Mutating a minibinder against a DinB-like protein

The target was a DinB-like domain-containing protein from an unclassified member of candidate division Zixibacteria, and the sequence used may represent one domain of it. The site lay mostly on helices, with contributions from loops and a short strand, and mixed hydrophobic and aromatic side chains with charged ones.

Target sequence: MDKREELIQKLRQVRSLLLSTTLGLKDKELTQELITDKWALKDILGHVASWEEEFISVIQKFLKEDTPCYGYLIKEENNWSEWNLTEWDRTKNLSFRQTEEQFLKVHEEFIGLIRDLKEEDLELKKLGSWGSESTIEEIILSQIDHEIEHCRQIVEWRQKKNP

Starting 65-residue minibinder: MSGREKIVRMMSPDPDPEAAKNFKAYTSEEFDAPFEPVKEYVRRLRAALNGDDDASDLDDDDFDA

Structure prediction before any mutation:
Amino acid sequence: MDKREELIQKLRQVRSLLLSTTLGLKDKELTQELITDKWALKDILGHVASWEEEFISVIQKFLKEDTPCYGYLIKEENNWSEWNLTEWDRTKNLSFRQTEEQFLKVHEEFIGLIRDLKEEDLELKKLGSWGSESTIEEIILSQIDHEIEHCRQIVEWRQKKNP
Amino acid sequence: MSGREKIVRMMSPDPDPEAAKNFKAYTSEEFDAPFEPVKEYVRRLRAALNGDDDASDLDDDDFDA
Repeated sequence: MDKREELIQKLRQVRSLLLSTTLGLKDKELTQELITDKWALKDILGHVASWEEEFISVIQKFLKEDTPCYGYLIKEENNWSEWNLTEWDRTKNLSFRQTEEQFLKVHEEFIGLIRDLKEEDLELKKLGSWGSESTIEEIILSQIDHEIEHCRQIVEWRQKKNP
Repeated sequence: MSGREKIVRMMSPDPDPEAAKNFKAYTSEEFDAPFEPVKEYVRRLRAALNGDDDASDLDDDDFDA
């Protein structure tokens, strides 16, 4: 199995798990009960979608531009906190259904992008919007890490509410 | 700190430094380990939601697509 197919398999696997962590929850549990200090499960899904959209945009720049340039940078702990909050503010009024639709759509776009890469593209190393260099492979692995850690967060929350 | 680790830290929804420690980048050798507790929970969750009257076999293949 080539590296792109391995990464796509993992992306589908982690997404299936993340969606499964929402099974059986009622609307108030999905949209109103806070998992973190500020965010319900809907907000976490929107947040995952927002980062995946950003990763798609960054990868496309890696492919088109010798030296990717960004109108903003997502740097250091306080700076990315502001970016996460700005994205939440942009999406917070979507319904759970609307959030889930975008969450699913962006993931298929990401997988489609990866499928169209050449194997050697995974090693392209350029400046990301986070202010440092990353390879395309590192970006893809970061999305997988992101989704599995949110799976663990949601499972932990559910176990506390229903011991 | 690798570029992957920097990215993962930025994706924490909580600005608390202690919460950010829980967002990890996994090595290739560790890649499957964080999946197993989640798979176990989901397997039990699906079984509970199906009940005794409509239980269906849950299969790890659903997660290996």

All structures were predicted, and every effect described came from a computed assessment of the modelled interface, not from measurement. Each design was built from, and compared with, the best one so far, called the working design. Target residues are labelled as such, and all others belong to the binder.

1. R9->Q and R46->D together were predicted to diminish binding. In helix 3, R46 had hydrogen-bonded to target S20 and rested against target L23, whereas the shorter aspartate made no lasting contact. F63 also lost its packing against target L17. Position 9, in helix 1, only grazed target W80 with either side chain, so the loss of R46 seemed the likelier cause.

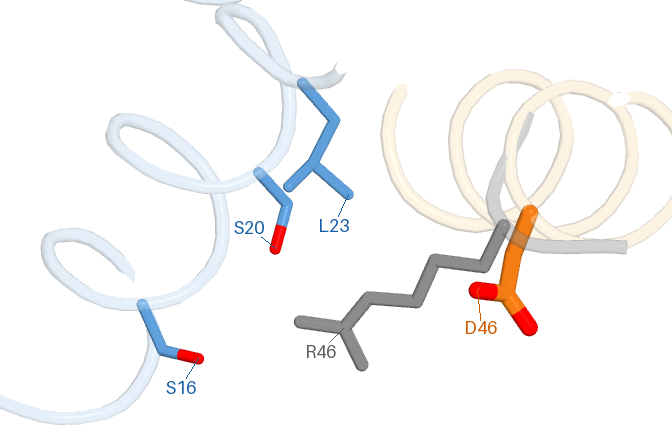
R46->D beside target S16, S20 and L23, with the old side chain in gray, the new one in orange and target residues in blue. These views use one predicted model apiece and draw its polar contacts as dashes; the description keeps to bonds found in a majority of the models.

2. The design carrying P13->L, N22->R and F35->W ranked better and became the working design. In the loop after helix 1, leucine kept proline's contacts with target W39 and H150 and added target H47 and N84. In helix 3, tryptophan covered target Q13, V14, L17 and I148, as phenylalanine had, and also reached target K10. Position 22, in helix 2, stayed at the fringe. Fuller packing by the larger hydrophobic side chains plausibly explained the gain, although no mutation was tested alone.

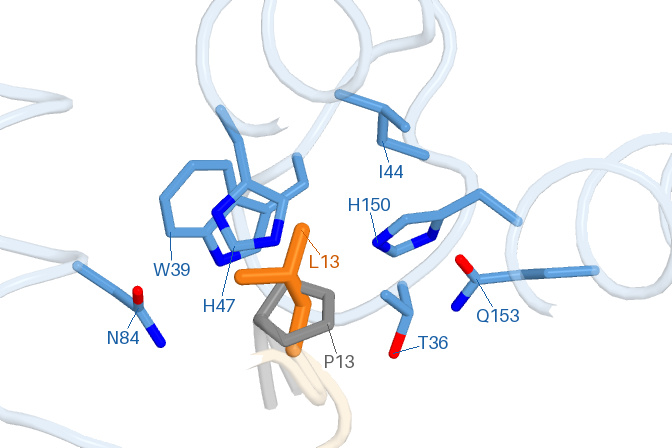
P13->L among target W39, H47, N84 and H150.

3. With R9->I and P34->D, the binder was predicted to bind worse. R9 had brushed target E76, N79 and W80, and isoleucine stayed near only the last of these. Position 34, in helix 3, had marginal contact with target R152 before and after. Packing shifted elsewhere, with F31 trading target L141 for target I148, but the contacts gave no clear explanation.

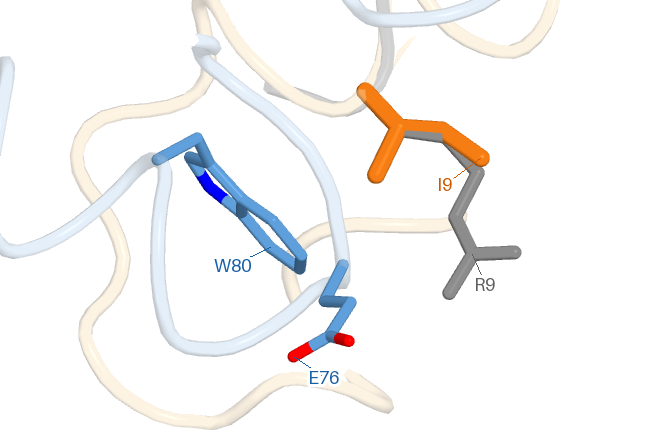
R9->I near target E76 and W80.

4. G3->S and D64->L left the ranking about the same and were not kept. In helix 1, serine formed hydrogen bonds to target S134 and the backbone of target E133, where glycine had made no stable contact. Position 64, in the C-terminal tail, had no steady partner in either model. The added hydrogen bonds thus brought no evident net benefit.

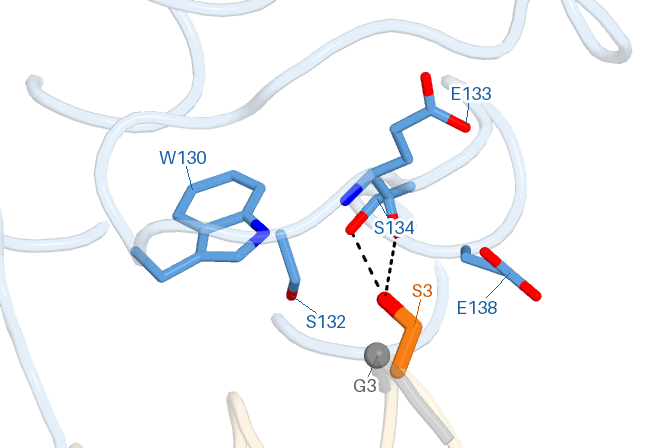
G3->S beside target E133, S134 and E138.

5. Combining A25->G, D32->A and Y41->R was predicted to diminish binding greatly. The variant could not be placed on the target with confidence, so only the old contacts were informative. In helix 3, D32 had formed a salt bridge with target K10, and Y41 had lain against target V155, R158 and Q159 while hydrogen-bonding to that arginine. Loop residue A25 had merely skimmed target D145. Losing the salt bridge and putting a positive charge beside target R158 could both have contributed.

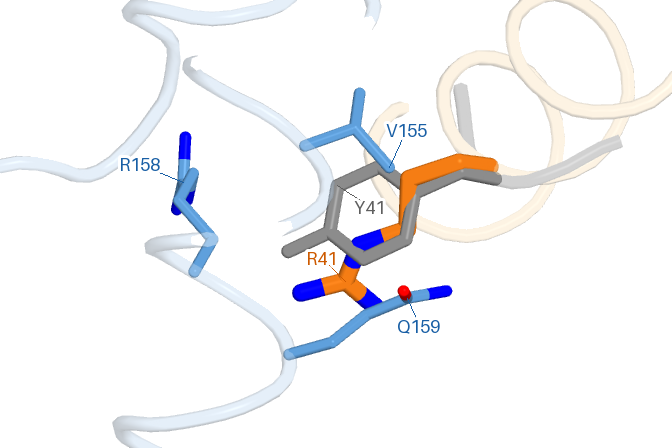
Y41->R with target V155, R158 and Q159.

6. A design with M11->S, F23->D and Y26->L ranked about level with the working design, which was retained. In helix 1, M11 had nestled among target W51, F55, S142 and H146, but serine only grazed target W80. Loop residues F23 and Y26 had together covered target I148, E149 and H150, and their replacements made no lasting contact. The binder shifted, losing the salt bridge from R4 to target D145 while gaining hydrogen bonds from the L13 backbone to target H146 and from D14 to target N84. The new placement may have offset the losses.

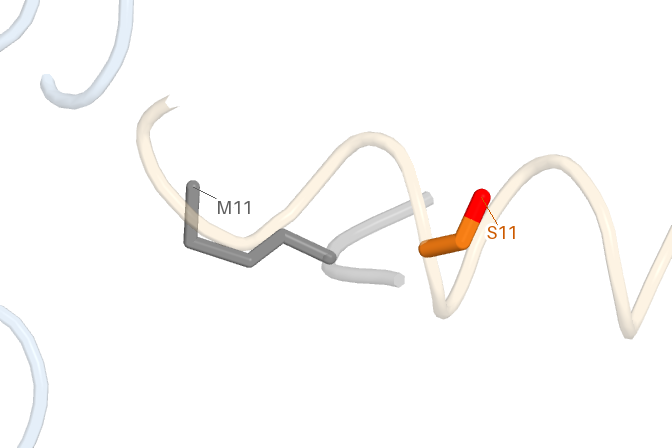
M11->S, with the old binder superimposed on the new pose.

7. P17->S, F23->N and Y41->N produced a design that ranked far worse. No reliable placement emerged. P17, in helix 2, had scarcely met target N79, but F23 had packed against target E149 and H150, and Y41 against target V155, R158 and Q159. Small polar asparagines probably could not replace the broad surfaces of those rings, although each mutation's share remained unknown.

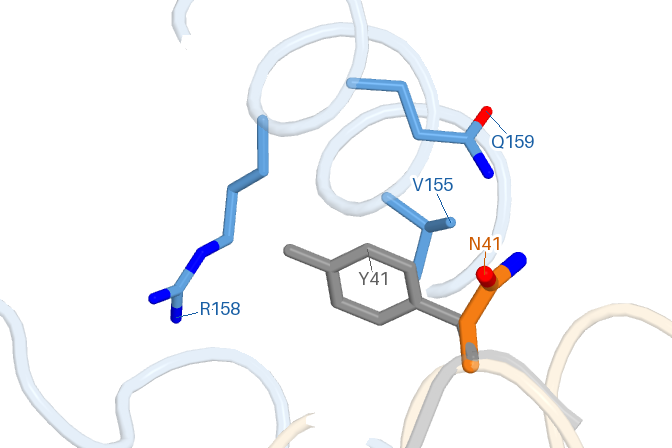
Y41->N with target V155, R158 and Q159.

8. The binder was predicted to bind worse after D14->E, A20->V and K39->A. In helix 2, A20 had sat against target N79, a contact that valine did not keep. In helix 3, K39 had leaned on target L17, which alanine hardly reached. Loop position 14 stayed peripheral, moving from near target T36 and W80 to near target E149, R152 and Q153. The lost packing offered a plausible explanation, as did a new approach of R22 to the like-charged target R152.

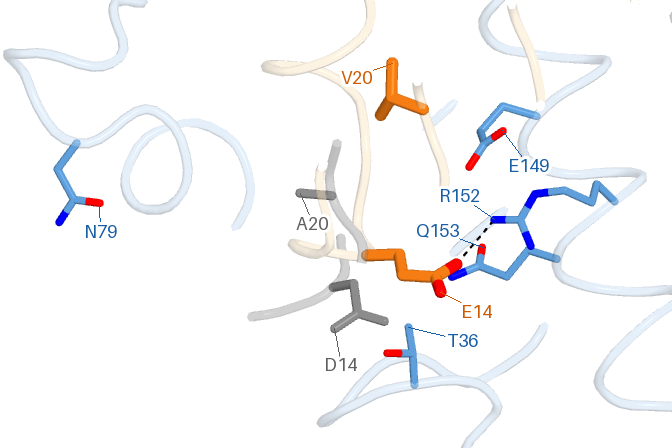
D14->E and A20->V with target T36, N79, E149, R152 and Q153.

9. Y41->A alone was predicted to diminish binding. Alanine still touched target V155 but gave up the packing against target R158 and Q159 and the hydrogen bond to target R158. Elsewhere, Y26 lost its hydrogen bond to target R152. This design isolated the value of Y41, whose ring and hydroxyl apparently suited a patch that was partly nonpolar and partly polar.

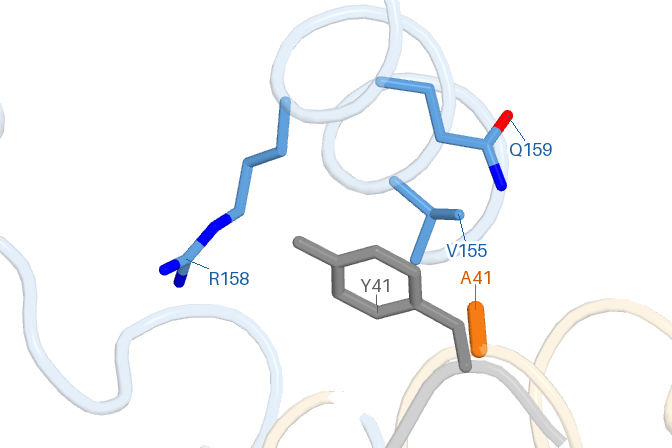
Y41->A beside target V155, R158 and Q159.

10. The pair W35->I and V38->D ranked far worse. The position of the variant on the target was uncertain. In the working design, both helix 3 residues had packed against target L17 and I148, with W35 also covering target V14 and V38 reaching target C151 and R152. Burying a carboxylate on this largely hydrophobic surface would be costly, and shrinking the tryptophan may have compounded the damage.

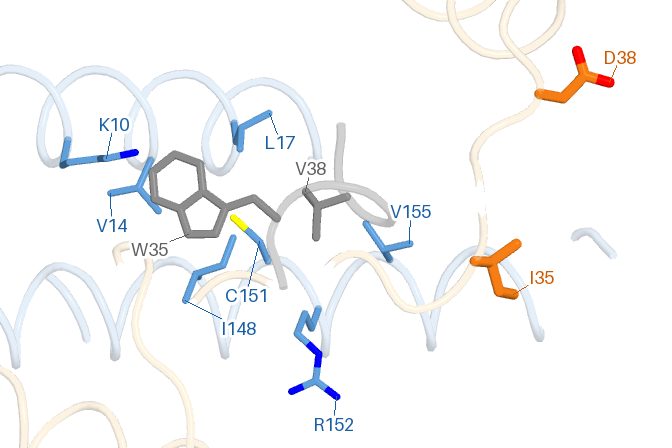
W35->I and V38->D, superimposed on the earlier design's pose, with target V14, L17, I148 and C151.

11. P37->M and A65->L were predicted to boost binding, and both were carried forward. Neither original residue had made a stable contact. Methionine packed against target R152, while the terminal leucine only brushed target S16. Contacts also shifted elsewhere, with K6 meeting target E76. The new packing, and the removal of a proline from helix 3, made position 37 the more plausible contributor, but the mutations were not separated.

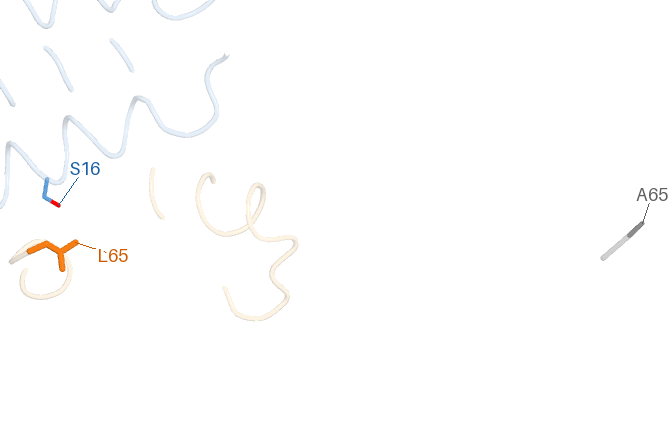
A65->L near target S16, with the old binder superimposed on the new pose.

12. Introducing R9->I and A19->E gave a design that ranked worse. In the current working design, R9 formed a salt bridge with target E76 and a hydrogen bond to target N79. Isoleucine could offer only packing against target E76. In helix 2, E19 gained a salt bridge with target R152 where alanine had been idle. The polar contacts lost at position 9 may have outweighed that gain, and the backbones of K24 and Y26 lost hydrogen bonds as well.

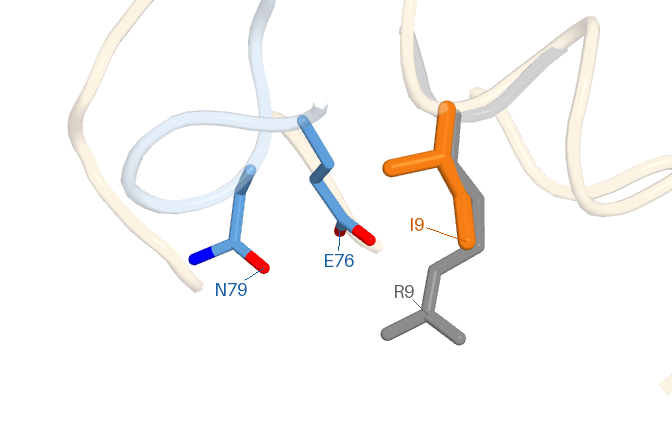
R9->I beside target E76 and N79.

13. With Y26->F as its only mutation, the binder was predicted to bind worse. The ring still lay against target I148 and E149, but the hydrogen bond to target E149 disappeared, along with a backbone hydrogen bond to target D145. The hydroxyl therefore appeared useful in this binding arrangement. Leucine had been tolerated here in design 6, but alongside other mutations and with the binder repositioned.

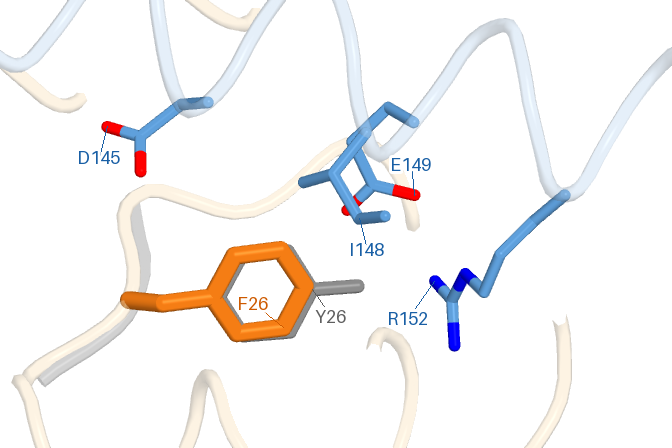
Y26->F among target D145, I148, E149 and R152.

14. M10->I, L45->I and R46->N were together predicted to diminish binding sharply. In helix 1, M10 had reached target W51, I74, E76, S81 and W130, whereas the shorter, branched isoleucine packed only against target W51 and E76. Asparagine at position 46 lost the hydrogen bond to target S20. Position 45 kept its contacts with target L23 and R158, which pointed to reduced reach at positions 10 and 46 as the likelier cause.

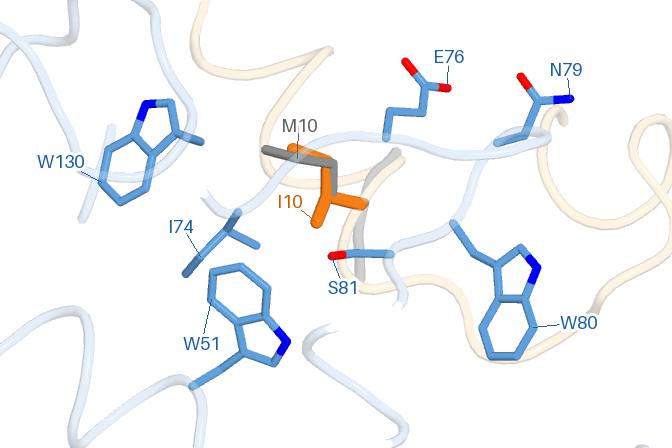
M10->I among target W51, I74, E76, S81 and W130.

15. The combination of G3->S and K6->M ranked worse. Serine again hydrogen-bonded to target E133 and S134. Further along helix 1, K6 had rested against target E76, while methionine only skimmed target S132. Because G3->S had been part of a neutral result in design 4, suspicion fell on removing the lysine from beside an acidic residue.

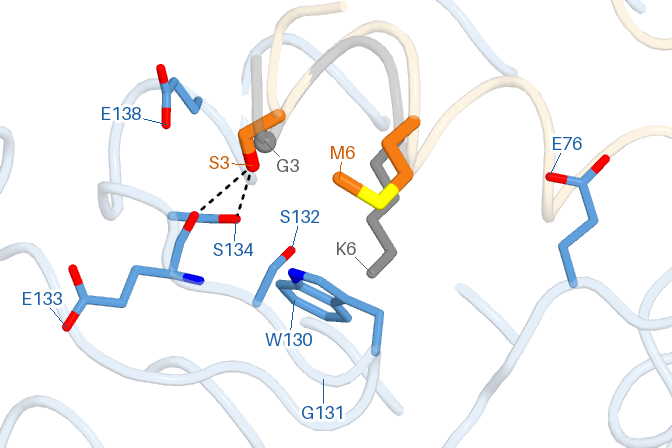
G3->S and K6->M with target E76, S132, E133 and S134.

16. On its own, P34->D was predicted to boost binding, and it joined the working design. Proline had packed against target I148. Aspartate instead formed a salt bridge with target R152, which apparently outweighed its closeness to the like-charged target E149. Helix 1 contacts also rearranged. The same mutation had been part of the worse-ranked design 3, where that bridge was absent; the accompanying R9->I or the earlier background, which still had P37, could explain the difference.

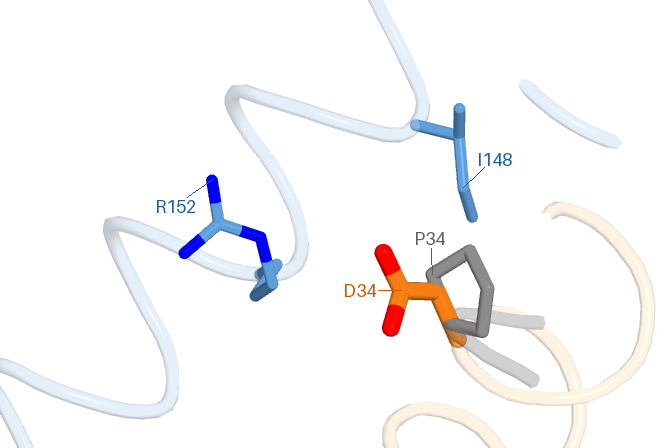
P34->D beside target I148 and R152.

Design 16 was the best overall. It carried P13->L, N22->R, P34->D, F35->W, P37->M and A65->L, ranked far better than the starting binder, and had a confidently predicted interface.

Final sequence: MSGREKIVRMMSLDPDPEAAKRFKAYTSEEFDADWEMVKEYVRRLRAALNGDDDASDLDDDDFDL

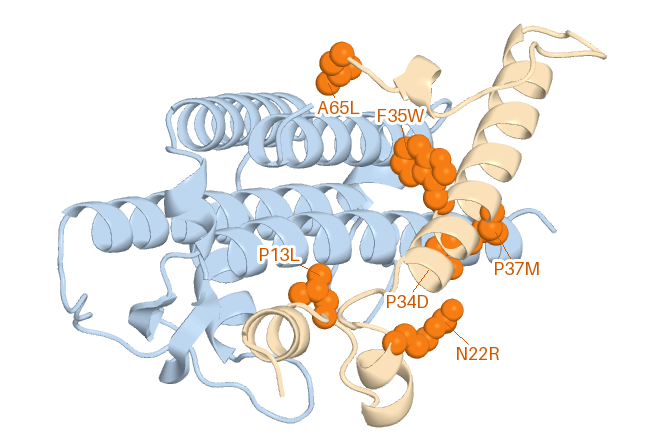
The final complex, with the target in pale blue, the binder in pale orange and side chains that differ from the start as orange spheres.

The predictions favored a binder that laid a hydrophobic face of helix 3 along the target, with W35 and V38 around target L17 and a tyrosine at position 41 against target V155, R158 and Q159. Beside this face they favored aspartate at position 34 and, less certainly, methionine at 37, both meeting target R152, with a long hydrogen-bond donor at 46 for target S20. In and after helix 1, the preferred design had methionine at 10 and leucine at 13 against the target's aromatic residues, and arginine at 9 facing target E76. Tyrosine at 26 linked the intervening loop to target E149. Only the preferences at positions 26, 34 and 41 rested on single mutations.

The predictions disfavored replacing Y41 or removing just the hydroxyl of Y26. On the weaker evidence of combined mutations, they also argued against a charge at position 38, a smaller residue at 35, isoleucine at 9 or 10, and short side chains at 46. Extra polar contacts at positions 3 and 19 came with no net predicted gain.